Biochemist: The target is the Secretin/TonB short N-terminal domain-containing protein from Halomonadaceae.

Target sequence: MTAHTRPCAILLIAALMTGGCSATTSHAPAAPQGACDRVADYAIPAQRFDETAQQLAHATGCFIRTDLSRTGAIPVQPVTGTMSLRQALERALQGTGLSITDHRPDTLTVY

Starting nanobody: QVQLQESGGGLVQPGGSLRLSCAASGFTFSSYWMSWVRQAPGEGREWVSDISVSGSLTFYADSVKGRFTIARDNVKNTLYLLMDSLKSDDTAVYYCARLDGGIGPSPEGYDHWGQGTQVTVSS

The predicted pose of the binder on its target:
Amino acid sequence: MTAHTRPCAILLIAALMTGGCSATTSHAPAAPQGACDRVADYAIPAQRFDETAQQLAHATGCFIRTDLSRTGAIPVQPVTGTMSLRQALERALQGTGLSITDHRPDTLTVY
Amino acid sequence: QVQLQESGGGLVQPGGSLRLSCAASGFTFSSYWMSWVRQAPGEGREWVSDISVSGSLTFYADSVKGRFTIARDNVKNTLYLLMDSLKSDDTAVYYCARLDGGIGPSPEGYDHWGQGTQVTVSS
């Protein structure tokens, strides 16, 4: 009963090659980036955290791990502009008491 | 004990319609986002739709947008998926799932699943 990531960005990962150092030798970057670092255009009003998290996660494929029973109703800041999901989430959480407690390329944890 | 039980699947012709139901019990239904997720034969699970706790906001995968409608009745503790203009690509087992562990593409976001109901679209 495990479903995996939505297929919208599916092929990218499978076709990825490991790179090495630098652009001159064309190999894996030193710090691989995932869905949570994808840049998107946002125009999200001030609203509940669960609503903002829904819009962020489905725009990029980043999973936002949290306890929705505790966090979902918390009001968050608006997010407007072009930025990574990680940056967008940080802005949304300003002043809320919630923070990003774990950072993975495809998953951010919020408590 | 949390229980989710889907019903309403069946065999339908292309262009036809079906209405799926998911009866929820053992928890405060109106406090949870709910989702429909489907799994075609030999494939992984594909998110179909989300609905907010009150039902005021709905979200759909591009593949079903404009054809499917998610709804909930927080008095009867029931989640619905109205499927119109069905295509052979919609053939799958459809699962009702409760969201609590997170939002996004990971199955870790769903803490409870129904047994599934089969939808088959065949000419």

Structural biologist: All structures and binding changes here are computed predictions, not laboratory measurements.

Biochemist: Numbering each chain sequentially, what does D100E in the nanobody's CDR3 do?

Structural biologist: It is expected to help, and becomes the working design. Both acids hydrogen-bond to target L68 and S69, and both sit near the like charge of target D67. The longer glutamate also rests against D67 and S69, which may explain the gain.

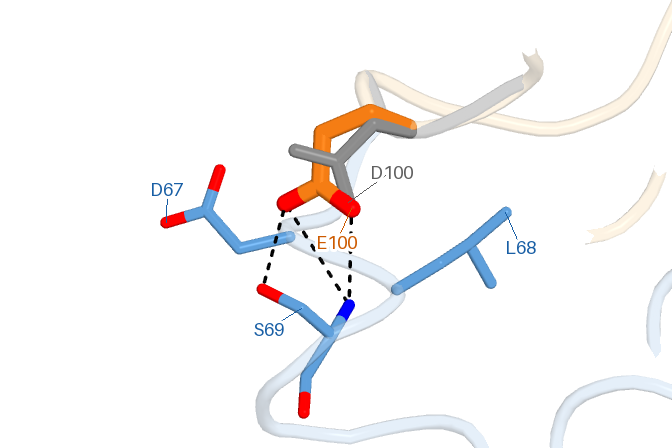
D100E, with the old side chain gray, the new one orange, and target D67, L68 and S69 blue. Each close-up shows one of several predicted models, with close polar atoms joined by dashes; a bond that most other predictions lack is treated as absent in the text.

Biochemist: What about D50E in CDR2?

Structural biologist: Predicted affinity is about unchanged, so the mutation is left out. The binder's aspartate lies against target Q54 and hydrogen-bonds to it. Glutamate keeps the bond without the close packing, so extra length seems to offer nothing here.

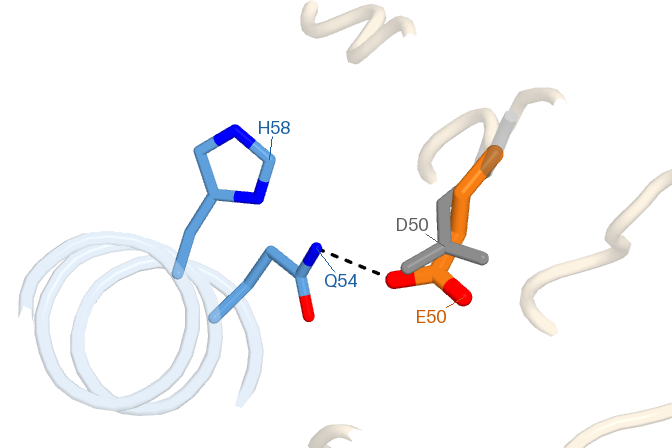
Binder mutation D50E beside target Q54 and H58.

Biochemist: And D50S together with G101Q in CDR3?

Structural biologist: That is a predicted gain, and both join the working design. Serine gives up the hydrogen bond to target Q54 and only grazes it, while glutamine keeps glycine's backbone bond to target T66. Removing an acid from a binder facing target D50 and E51 might help, but the contacts don't explain the gain, and neither mutation can be credited alone.

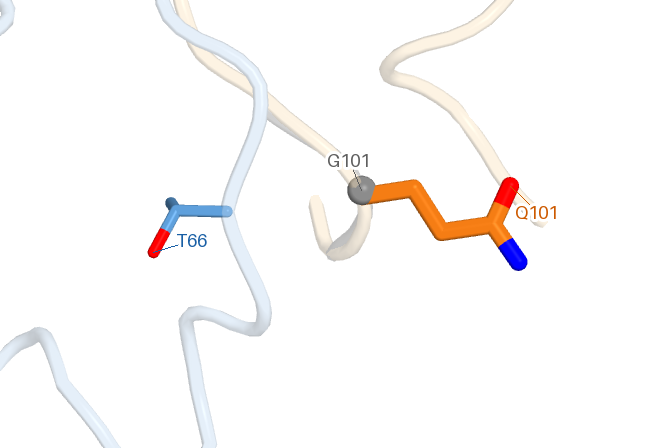
G101Q beside target T66.

Biochemist: How do P105L and G109L, both in CDR3, fare?

Structural biologist: Predicted affinity decreases sharply, and neither is kept. Proline sits against target M1, G61 and F63, whereas its replacement just brushes F63. Binder L109 reaches target R65, but binder E108 leaves F63 and E100 loses its bond to the backbone of target S69. Either mutation could be distorting the loop.

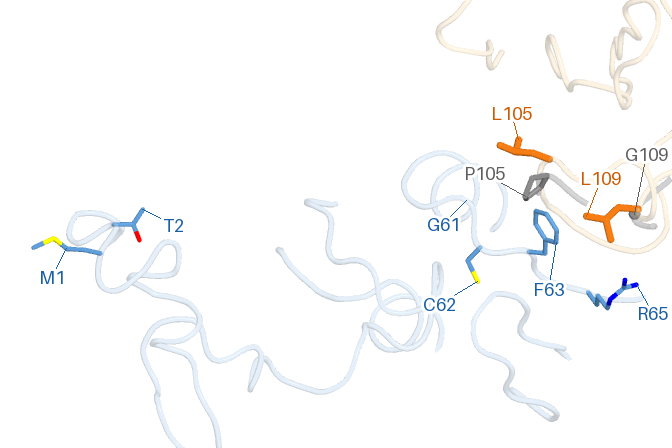
P105L and G109L with target residues including M1, G61, F63 and R65.

Biochemist: What happens with L99Y in CDR3?

Structural biologist: It brings a large predicted loss, so leucine stays. Binder L99 makes a hydrophobic contact with target L68, while tyrosine only skims L68 and Q54. The nanobody shifts, and its P105 comes off target F63. The bigger, more polar ring probably doesn't fit in leucine's place.

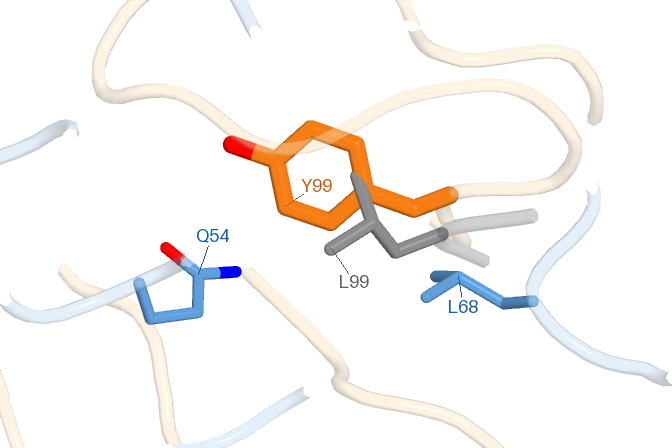
L99Y near target Q54 and L68.

Biochemist: Suppose CDR3 takes G102L and P105Y.

Structural biologist: The prediction hardly moves, and the working design stands. Leucine leans on target F63 and R65, which glycine scarcely reached. Tyrosine trades proline's contacts for target Q54 and H58, hydrogen-bonding to the histidine. Meanwhile binder I103 loses target D50 and binder E108 loses F63, so gains and losses may cancel.

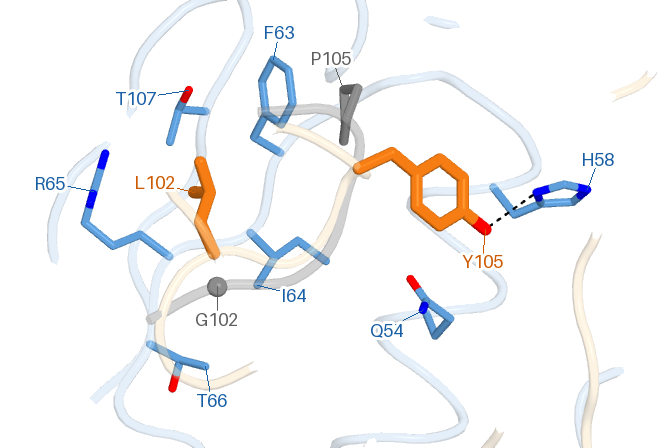
G102L and P105Y with target residues including Q54, H58, F63 and R65.

Biochemist: What does F59Y do in CDR2?

Structural biologist: It is expected to make little difference, and isn't adopted. Phenylalanine lies along Q54, Q55 and H58 on a target helix. Tyrosine keeps Q54 and H58 but forms no new hydrogen bond, suggesting that either ring will serve.

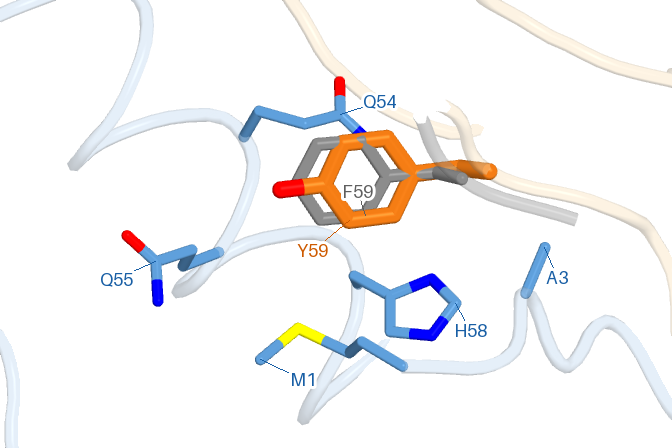
F59Y with target residues including Q54, Q55 and H58.

Biochemist: How about G102N with P105W?

Structural biologist: The pair is expected to hurt badly, and is dropped. Asparagine makes only glancing contact, and tryptophan meets target Q54 instead of proline's partners. Although binder L57 and G104 gain contacts with the helix, E100 and Q101 lose hydrogen bonds to the backbone of target S69 and T66, and I103 loses target D50. The loop may be pulled out of alignment, though the mutations' effects can't be separated.

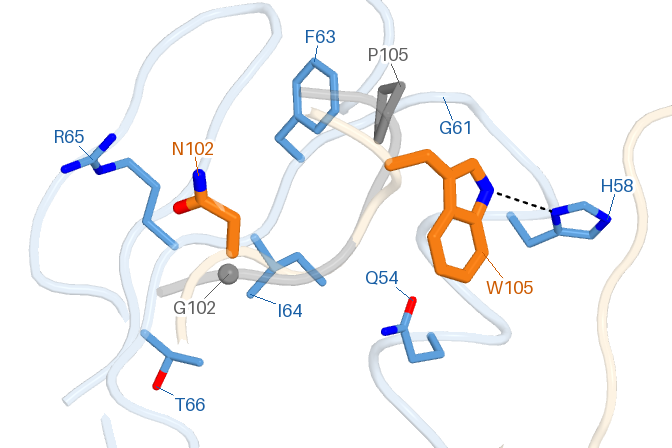
G102N and P105W with target residues including Q54, I64, R65 and T66.

Biochemist: And I103D in CDR3?

Structural biologist: A large predicted loss, so it is discarded. Isoleucine nestles among target D50, A53, Q54 and L68, with its backbone bonded to target I64. The variant has no reliable predicted arrangement on the target. Burying a charge in that largely nonpolar spot, close to another acid, is probably costly.

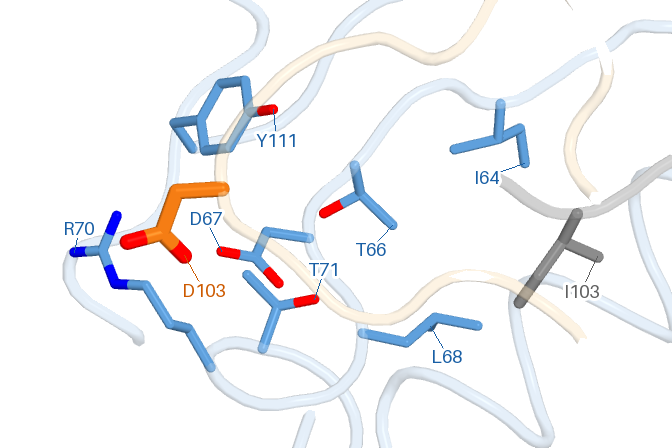
I103D laid onto the earlier design's pose, with target residues including I64, T66, D67 and L68.

Biochemist: What comes of S106M, further along the loop?

Structural biologist: Predicted affinity stays about level, and serine remains. Both side chains rest on target F63, so a longer, greasier one brings no evident advantage. The salt bridge from binder E108 to target R65 disappears with little net effect.

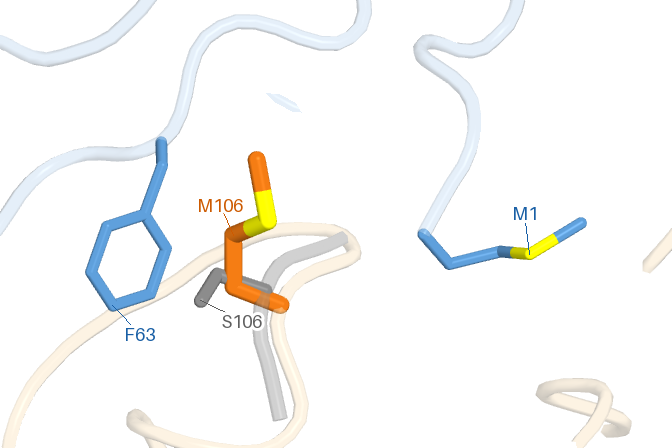
S106M near target M1 and F63.

Biochemist: What about P105F alone?

Structural biologist: Neither gain nor loss is predicted, so proline stays. Phenylalanine retains target G61 while letting go of M1 and F63. Proline itself therefore seems replaceable, which cautions against blaming the earlier paired losses simply on its removal.

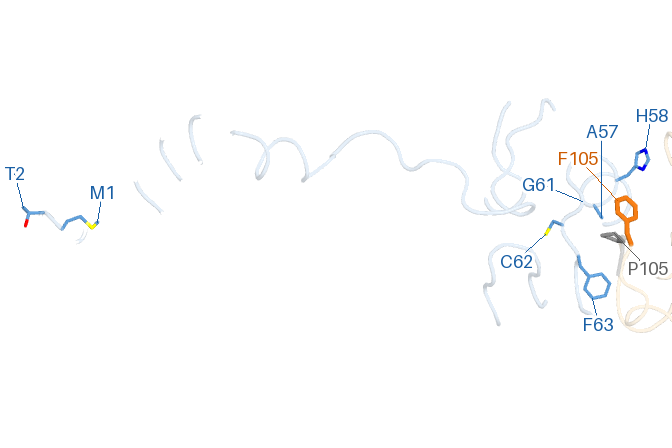
P105F with target residues including M1, G61 and F63.

Biochemist: And its neighbor, G104Y?

Structural biologist: That is expected to hurt greatly, and isn't kept. Glycine lies just within reach of target Q54, A57, C62 and F63. Tyrosine manages only a light touch on F63, the nanobody moves, and its E108 loses the salt bridge to target R65. There is probably too little room for a ring.

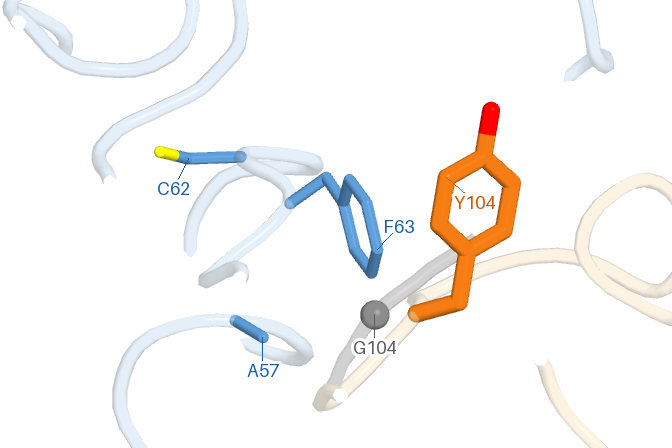
G104Y near target A57, C62 and F63.

Biochemist: How does the design with W33Y in CDR1 and G102M do?

Structural biologist: Predicted affinity decreases steeply, and both are set aside. Tryptophan covers target D50, E51 and Q54 and hydrogen-bonds to D50, while binder G102 only skirts the target strand around I64. The variant can't be placed with confidence. A smaller ring may cover the helix poorly, but methionine could contribute too.

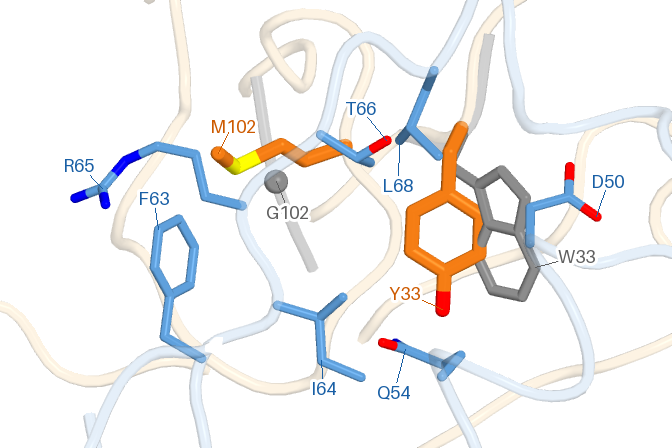
W33Y and G102M laid onto the earlier design's pose, with target residues including D50, Q54, F63 and R65.

Biochemist: What does L57D in CDR2 give?

Structural biologist: A large predicted loss, so leucine is retained. It lies against target E51, and with aspartate no dependable complex emerges. Repulsion between the acids is a plausible cause, along with the lost packing.

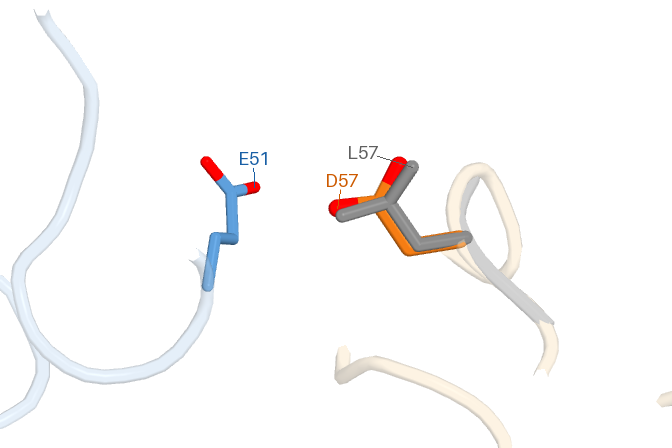
L57D laid onto the earlier design's pose, beside target E51.

Biochemist: What happens with I103L?

Structural biologist: Predicted affinity increases, and the mutation enters the working design. Leucine keeps target A53, Q54 and L68 and the backbone bond to I64, but leaves target D50. The backbone of binder G104 now bonds to Q54, and binder P105 moves from target F63 to H58, while the E108 salt bridge is lost. Leucine's different branching may let the loop settle better against the helix.

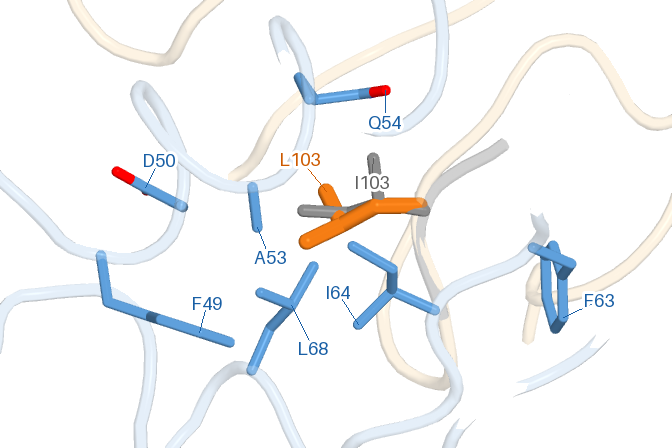
I103L with target residues including A53, Q54, I64 and L68.

Biochemist: And G102S on that design?

Structural biologist: Essentially no change is predicted, so glycine stays. Serine, like glycine, makes only faint contact with target F63, I64 and R65. Binder P105 regains F63 as E108 loses it. A small side chain appears tolerated here without adding much.

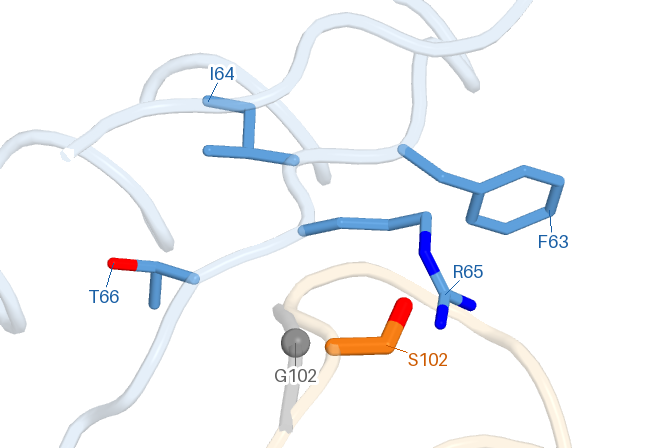
G102S near target F63, I64, R65 and T66.

Biochemist: How about G104M?

Structural biologist: It is expected to hurt severely, and is rejected. Methionine presses against target A57, G61 and F63, and binder E108 recovers its salt bridge, but glycine's backbone bond to target Q54 is gone. Tyrosine also fared poorly, before that bond was present, so the position probably needs glycine's small size or backbone flexibility.

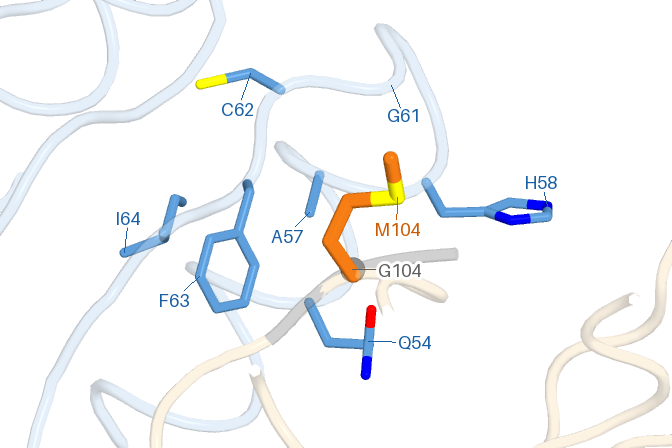
G104M with target residues including Q54, A57, G61 and F63.

Biochemist: What does W33Q do?

Structural biologist: Predicted affinity decreases, so tryptophan stays. Glutamine hydrogen-bonds to target Q54 and the backbone of target D50, but no longer covers D50 and E51. Binder L99 also loses target L68, although L57 gains target Q55 and the E108 salt bridge returns. New polar bonds apparently don't replace the broad ring.

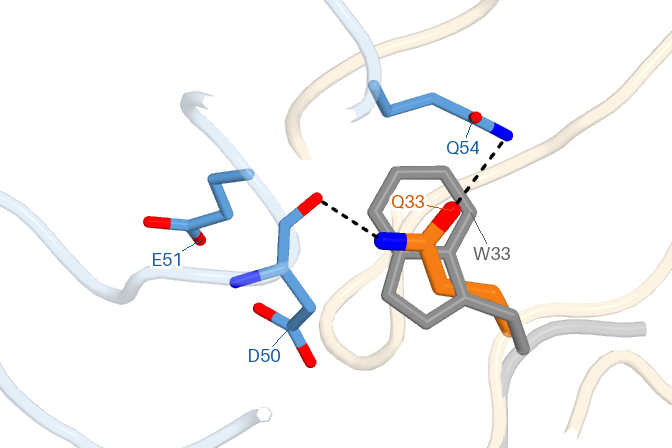
W33Q near target D50, E51 and Q54.

Biochemist: Which design comes out best overall?

Structural biologist: The one carrying D50S, D100E, G101Q and I103L. It shows a large predicted gain over the start, and its interface is modelled with confidence.

Final nanobody: QVQLQESGGGLVQPGGSLRLSCAASGFTFSSYWMSWVRQAPGEGREWVSSISVSGSLTFYADSVKGRFTIARDNVKNTLYLLMDSLKSDDTAVYYCARLEQGLGPSPEGYDHWGQGTQVTVSS

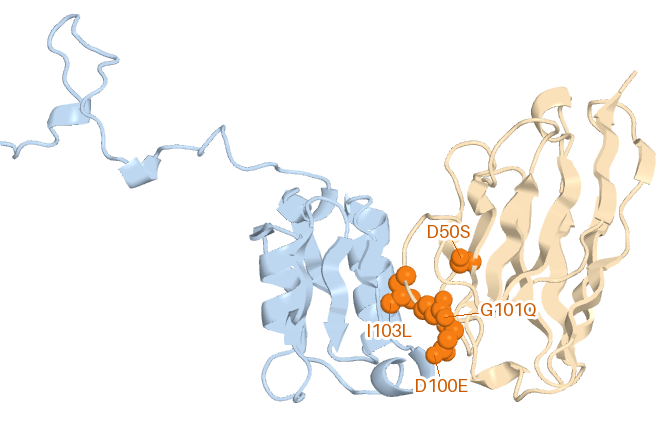
The final complex, with the target pale blue, the binder pale orange and side chains that differ from the start as orange spheres.

Biochemist: So what does this target want from a binder?

Structural biologist: The predictions favor a CDR3 that bonds backbone to backbone, through binder E100, Q101 and L103, with target L68, T66 and I64. They prefer glutamate over aspartate at 100, leucines at 99 and 103 against target L68, and glycine at 104. Along the target helix from D50 to H58, they favor broad, mostly nonpolar side chains: tryptophan at binder position 33, leucine at 57 and an aromatic ring at 59.

Binder positions 102, 105 and 106 accept some substitutions without predicted benefit, though several paired mutations involving 102 or 105 bring large predicted losses. The salt bridge to target R65 seems dispensable. The predictions argue against acids at binder positions 57 and 103, bulk at 104, tyrosine at 99 and giving up the tryptophan at 33.